The target was a YCII-related domain-containing protein from Actinomycetota.

Target sequence: MFLLRATYNRPIEEVDQLLEGHKAWIMKNFDEGRILLTARQVPLTGGIILARGESAEEMWAMLEEDPFKSSGMADYEVLEYAPVRAAEGVEGLLED

Starting minibinder: SLSRAEKTALTRLAYLLMKAIARRDGNLDFKPSQVEVDFGNSPDDYDFAQSVLAEIEAEEEQQ

Here is the predicted structure of the unmutated complex.
């Protein structure tokens, strides 16, 4: 499991200009099973993505397709986690 | 697909991660109302995540 942290470098109005492409990128990756959850800060200064994949290299390849990343609007950090224990009823989060 | 229990756990995790990042950056007043969580193409999932964030806020106000 991966934590992808986004920090935005540009004013909110420039983020609005890229929003449709960013949303499409997000929805593609939800549909393909790589993104589990996105969370954004209000007001919008950044956020996180919880994702699944085989490697950090796969995560960086996915992030390079994000218009926020490729335009320089967002800087990303990538942290890999190996979940080892979960509460009763959520053991499914330990897979992959 | 994620169960409701899994969405609850992930929403709480996402809030705690964002709060930890905010505290590292010097923001000690970060609150659930400053978070929007999304699980994909479902308005019901958005509303569910908002309900979990509201529960967290109520818990924090009690302490």
């Amino acid at each position: 499991m991966f934590l992808l942290r986004a920090t935005y470098n540009r004013p909110i109005e420039e983020v609005d200009q890229l929003l449709e492409g960013h949303k499409a990128w997000i929805m593609k990756n939800f549909d393909e099973g790589r993104i589990l959850l996105t969370a954004r800060q209000v007001p919008l200064t950044g956020g996180i993505i919880l994702a699944r994949g085989e490697s950090a290299e796969e995560m960086w390849a996915m992030l390079e397709e994000d218009p926020f990343k490729s335009s320089g609007m967002a800087d990303y950090e990538v942290l890999e986690y190996a979940p080892v224990r979960a509460a009763e009823g959520v053991e499914g989060l330990l897979e992959d | 697909s994620l169960s409701r229990a899994e969405k609850t756990a992930l929403t709480r995790l996402a809030y705690l991660l964002m709060k930890a990042i905010a505290r590292r950056d010097g923001n000690l007043d970060f609150k659930p109302s400053q978070v929007e969580v999304d699980f994909g193409n479902s308005p019901d999932d958005y509303d569910f995540a908002q309900s979990v964030l509201a529960e967290i806020e109520a818990e924090e106000e009690q302490q």

All structures and binding changes here were computed rather than measured, and reflect how a prediction judged each variant's interface.

Round 1 tried F30->H + N41->I in the binder's loops. F30 had rested against target Q41, while N41 had no consistent partner. When the pair was modeled, the complex was severely destabilized. The variant could not be placed reliably on the target, so there were no contacts to explain the loss, and the starting design remained the running best.

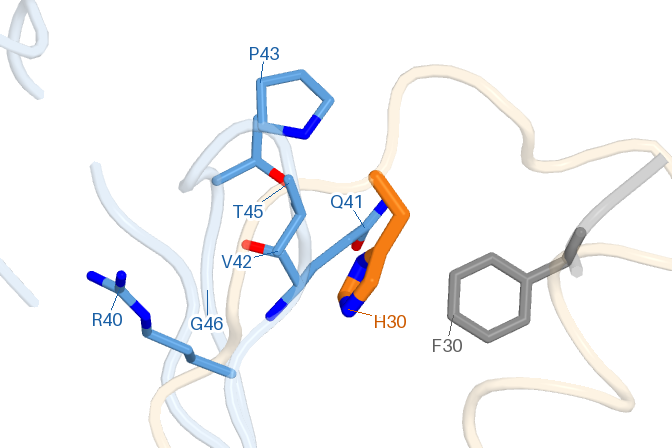
F30->H laid onto the earlier pose near target R40, Q41 and V42, with the old side chain gray, the new one orange and target residues blue. The close-ups each come from a single predicted structure, whose polar contacts are dashed; some don't hold up in repeat predictions, and the text doesn't count them.

Round 2 made D38->S in the binder's strand, where the aspartate shared a backbone hydrogen bond with target T38. Engineered into the running best, the substitution tightened predicted binding and was kept. Serine made the same backbone bond, so the contacts did not explain the gain.

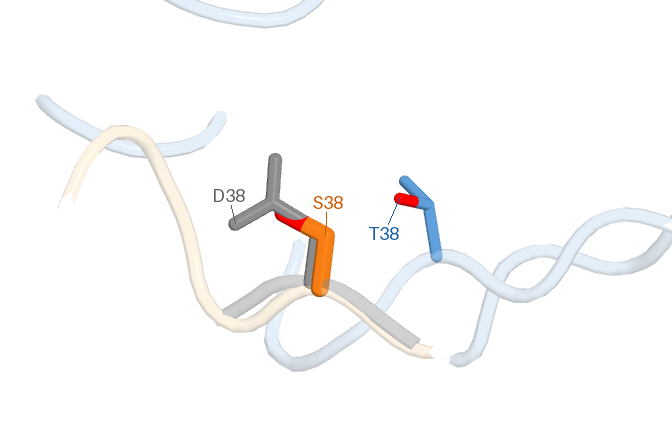
D38->S beside target T38.

Round 3 combined L10->A + I21->F + V37->P. On the binder's first helix, L10 had packed against target L93 and I21 against target R5, while V37 in the strand met target L37. Predicted binding showed a loss relative to the running best. F21 reached target L3 as well as R5, but A10 and P37 only grazed the surface, and binder A14 and L17 lost target L37 and I48, respectively. Thinner hydrophobic packing or a proline distorting the strand could have been responsible.

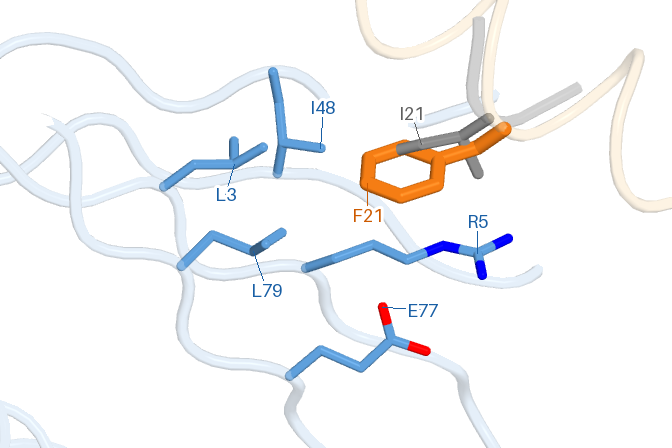
I21->F among target L3, R5 and I48.

Round 4 brought L10->Q + T11->K + Q34->M. In the helix, L10 had contacted target L93 and T11 had brushed target L37, while loop residue Q34 paired its backbone with target V42. Flag on this set: a possible large affinity loss, as predicted. No trustworthy pose emerged. Polar side chains may have suited those target leucines poorly, but no substitution was isolated.

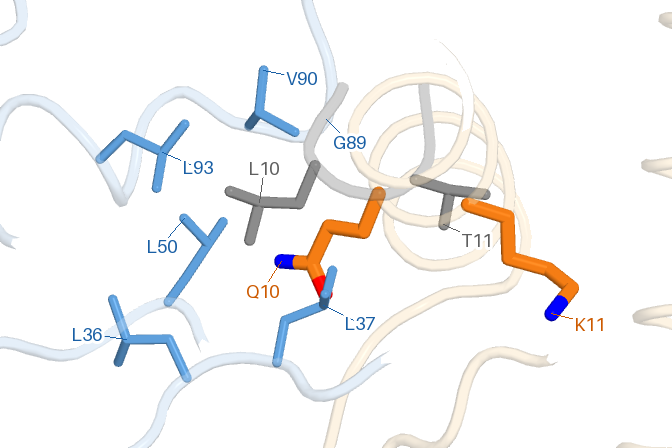
L10->Q + T11->K near target L37, L50, V90 and L93.

Round 5 tested Q34->N + E36->K. Q34 had its backbone bond to target V42, and strand residue E36 had both a backbone bond and a salt bridge with target R40. When these were modeled, the complex was stabilized, and both were carried forward. The backbone bonds survived, N34 added a hydrogen bond to the backbone of target V42, and K36 lay against target R40 and V42. That bond and the lysine's long hydrocarbon stem may have outweighed the lost salt bridge.

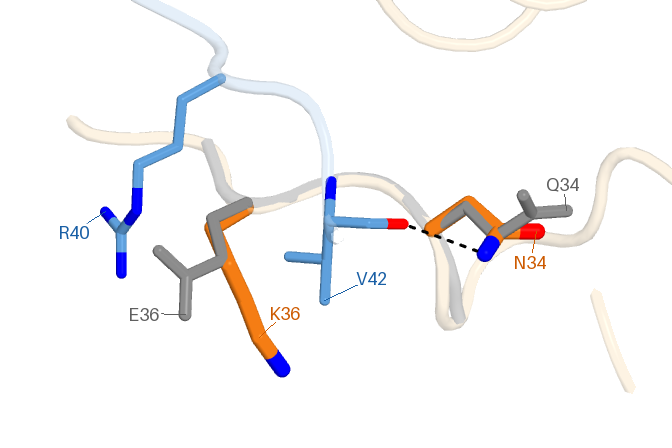
Q34->N + E36->K alongside target R40 and V42.

Round 6 introduced T11->I + F39->I + G40->L. T11 had lightly touched target L37, loop residue F39 had packed against it, and G40 had skimmed target M27 and F30. Built into the running best, the trio loosened predicted binding. I39 shifted to target I26 and F30, with a backbone hydrogen bond to target T38, while I11 and L40 gained nothing. Binder K36 lost target V42, and binder N41 lost target M27, suggesting that the loop had settled less favorably.

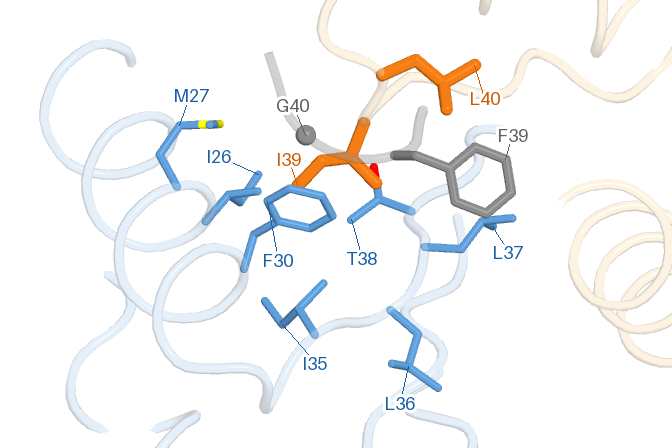
F39->I + G40->L near target I26, M27, F30, L37 and T38.

Round 7 made only F39->Y, changing the ring that sat against target L37. The computed result for binding was a loss against the running best. Tyrosine still met that leucine, while target R40 gained packing from binder M18 and had the like charge of binder K36 nearby. The added hydroxyl may have been costly in a nonpolar spot.

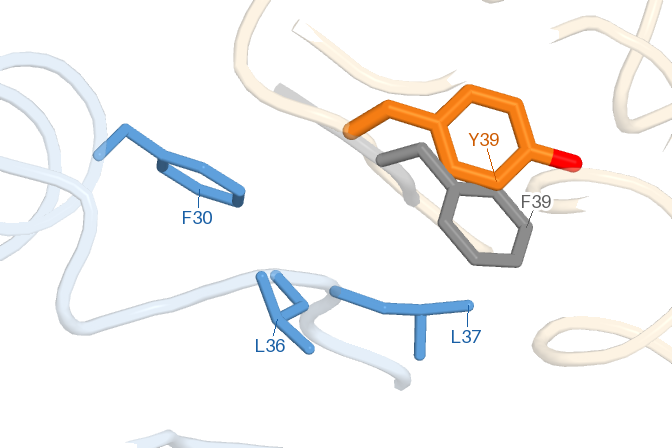
F39->Y beside target F30, L36 and L37.

Round 8 tried N34->Q + K36->E + S38->E. The old residues had backbone bonds to target V42, R40 and T38, respectively, along with the contacts added in round 5. The prediction flagged a possible affinity loss. Both glutamates formed salt bridges with target R40, but position 34 gave up its extra hydrogen bond and position 36 stopped packing against the arginine. Charge pairing apparently did not compensate, perhaps because water competes well for surface charges.

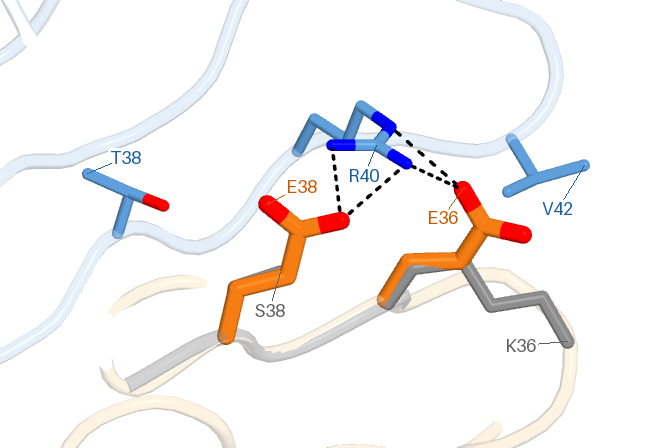
K36->E + S38->E with target T38, R40 and V42.

Round 9 combined A9->G + D25->E + S38->D. In the helix, A9 had grazed target V90 and L93, and D25 had a salt bridge with target R5. S38 held the backbone bond to target T38. When the set was modeled, the complex was stabilized, making this the running best. E25 and D38 preserved their predecessors' interactions, G9 had no regular contact, and binder E6 left target V90. Meanwhile, binder L17 gained target Y81, and M18 gained target R40 and G47, so the helix may have seated better. No substitution could be credited alone, least of all the return to aspartate, which serine had beaten in an earlier background.

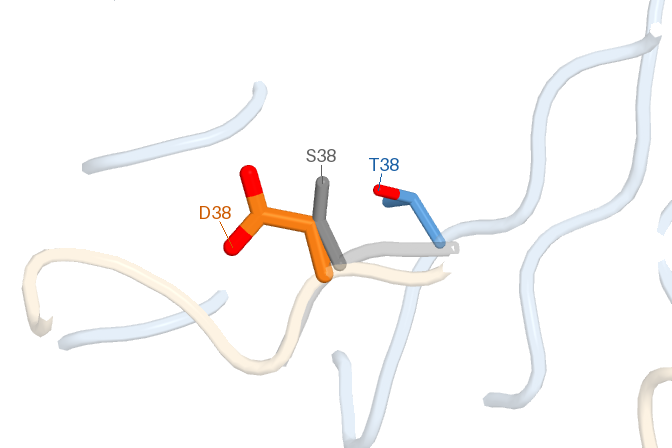
S38->D beside target T38.

Round 10 made L13->R at a helix position in glancing contact with target L50. Engineered into the running best, it sharply loosened predicted binding. Arginine only brushed target L50, Y81 and R85. Some packing appeared elsewhere, but binder L17, M18 and V37 lost target Y81, G47 and L37, respectively. A long, charged side chain at the hydrophobic patch's edge probably disturbed its neighbors' fit.

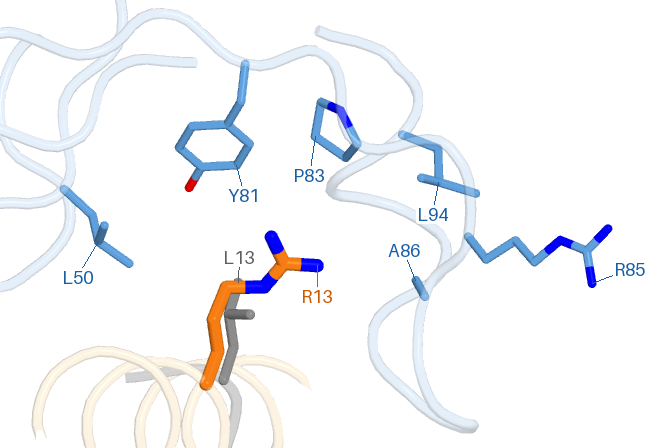
L13->R near target L50, Y81 and R85.

Round 11 tested L16->M + A20->V + V37->E. Helix residues L16 and A20 had marginal contact with target L93 and V90, respectively, and V37 packed against target L37. Computed binding fell far below that of the running best. M16 and V20 had no stable partners, binder L17 lost target I48 and Y81, and M18 lost target G47. E37 still lay against the leucine, and a carboxylate in that greasy setting was a plausible, though unisolated, cause.

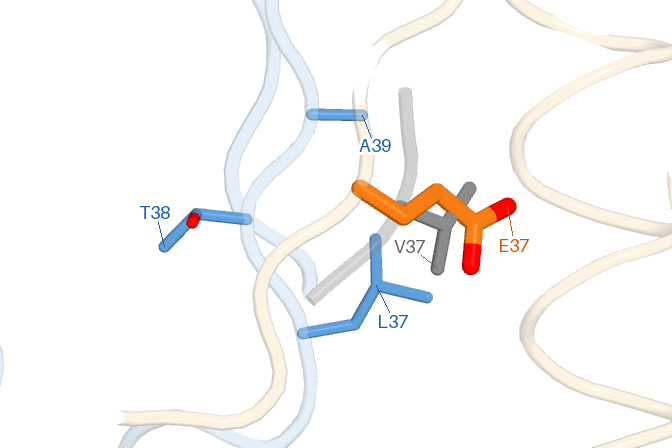
V37->E against target L37, T38 and A39.

Round 12 paired L10->K + S33->D. By then L10 only skimmed target L37 and L50, and loop residue S33 did likewise with target V42. Flag on the pair: a possible steep drop in predicted affinity. There was no dependable pose to inspect. All the sets replacing L10 had fared worse, hinting that leucine mattered there, although each included other changes.

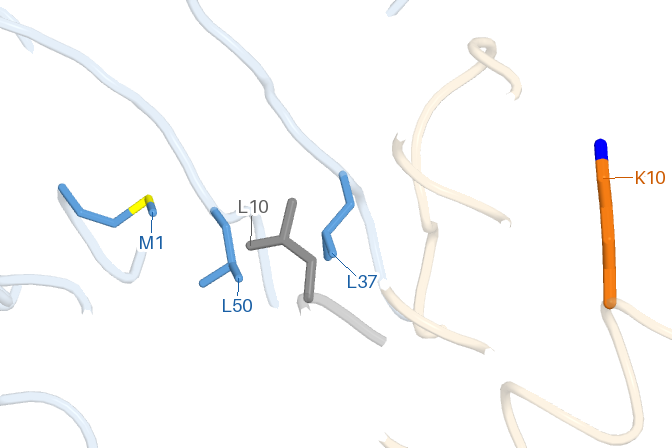
L10->K laid onto the earlier pose near target M1, L37 and L50.

Round 13 tried L17->I + M18->W in the middle of the helix. L17 had contacted target L3, I48, Y81 and V90, and M18 had nestled among target A39, R40, Q41, G47 and I48. When both were modeled, the complex was about as stable as before, and they were not adopted. I17 retained only target L3 and I48. W18 packed against target Q41, G47 and I48 and hydrogen bonded to the backbone of target A39, which binder V35 also reached. Gains and losses may have canceled.

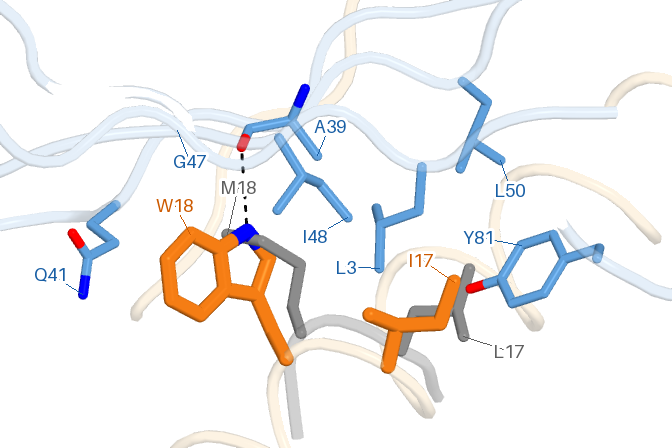
L17->I + M18->W among target L3, A39, Q41, G47 and I48.

Round 14 made S3->T + E61->A, in the binder's opening loop and second helix, where neither residue had a lasting target contact. Added to the running best, they roughly preserved predicted binding and were not kept. The new residues stayed unengaged too, which likely explained the tie, although binder L17 lost target Y81 and N41 lost target M27.

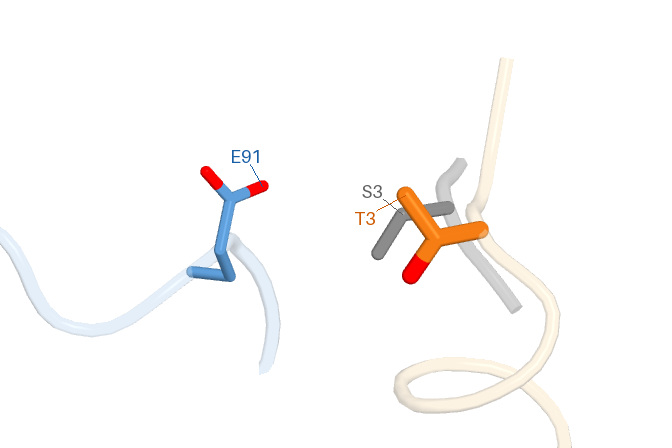
S3->T with target E91.

Round 15 isolated N34->L, replacing the asparagine that bonded to the backbone of target V42 through both its main chain and side chain. The predicted result was weaker binding than the running best. Leucine kept only the main-chain bond. Binder F30 gained target Q41, while L17 and M18 lost target Y81 and G47. Since glutamine had also missed the extra bond, asparagine's short amide seemed to have the appropriate reach.

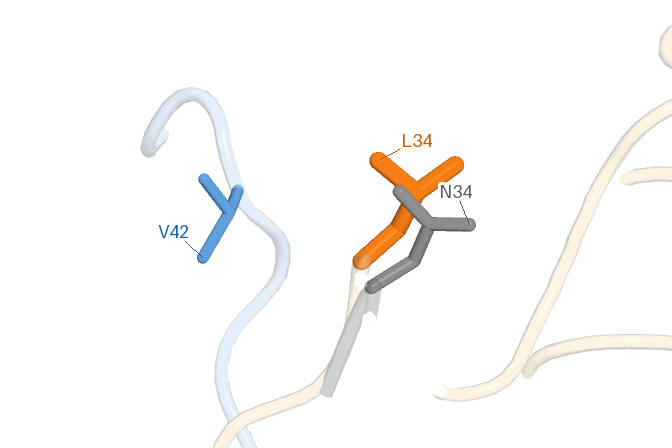
N34->L beside target V42.

Round 16 combined E25->H + K36->N + F39->Y. E25 had the salt bridge to target R5, K36 lay along target R40 and V42, and F39 met target L37. This set drew a flag for a possible large loss of modeled affinity. H25 scarcely reached the arginine, N36 kept only its backbone bond, and Y39 stayed on the leucine. Losing the salt bridge and the strand packing probably compounded the tyrosine penalty seen in round 7.

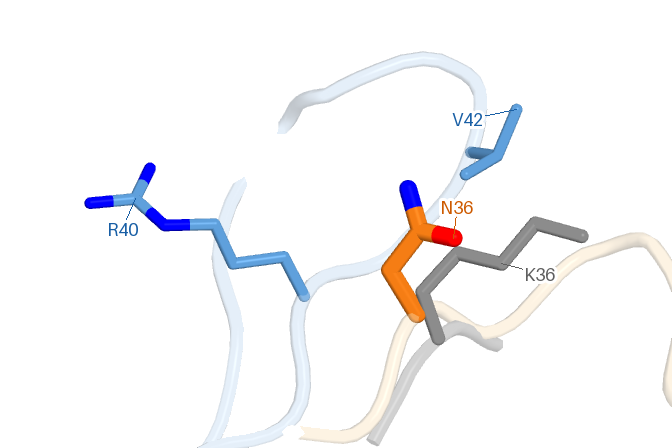
K36->N near target R40 and V42.

Round 17 tested K36->L, at the lysine that bonded to the backbone of target R40 and packed against target R40 and V42. When it was modeled, the complex was destabilized. Leucine retained the backbone bond and the valine contact but no longer packed against the arginine, suggesting that side-chain length counted for more than hydrophobicity alone.

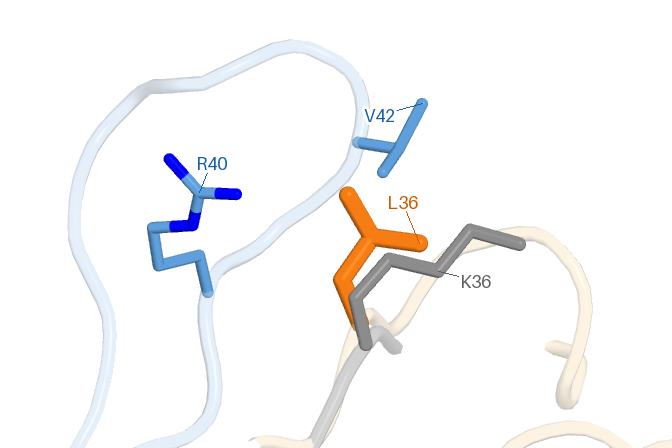
K36->L near target R40 and V42.

The best design overall came from round 9 and carried A9->G + D25->E + Q34->N + E36->K, with position 38 back at aspartate. Its interface was confidently modeled, and its predicted binding was far better than the starting design's.

Final sequence: SLSRAEKTGLTRLAYLLMKAIARREGNLDFKPSNVKVDFGNSPDDYDFAQSVLAEIEAEEEQQ

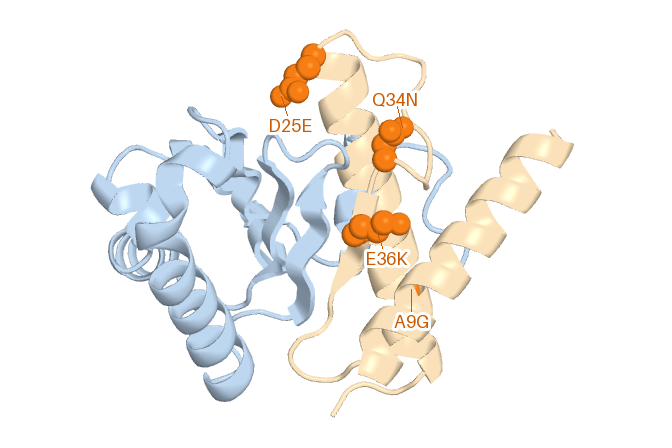
The whole final complex, with the target pale blue, the binder pale orange and side chains that differ from the start as orange spheres.

Taken together, the predictions favored a binder with a hydrophobic helix face and a strand-and-loop segment paired to the target's backbone. On the helix, that meant A14 against target L37, an aliphatic residue at 17 against target L3 and I48, and a large nonpolar residue at 18 near target Q41, G47 and I48. Binder I21 and an acid at 25 engaged target R5. Binder positions 34, 36 and 38 made backbone bonds with target V42, R40 and T38. Asparagine was favored at 34 and lysine at 36, while serine and aspartate each appeared in improved designs at 38. Binder V37 and F39 covered target L37, with binder N41 resting on target M27.

The predictions disfavored arginine at binder position 13, tyrosine at 39 and leucine at 34 or 36, each tested alone. With less certainty, because the changes came in groups, they also argued against replacing L10, putting proline or glutamate at 37, removing the acid at 25, and trading the N34 and K36 contacts for salt bridges to target R40.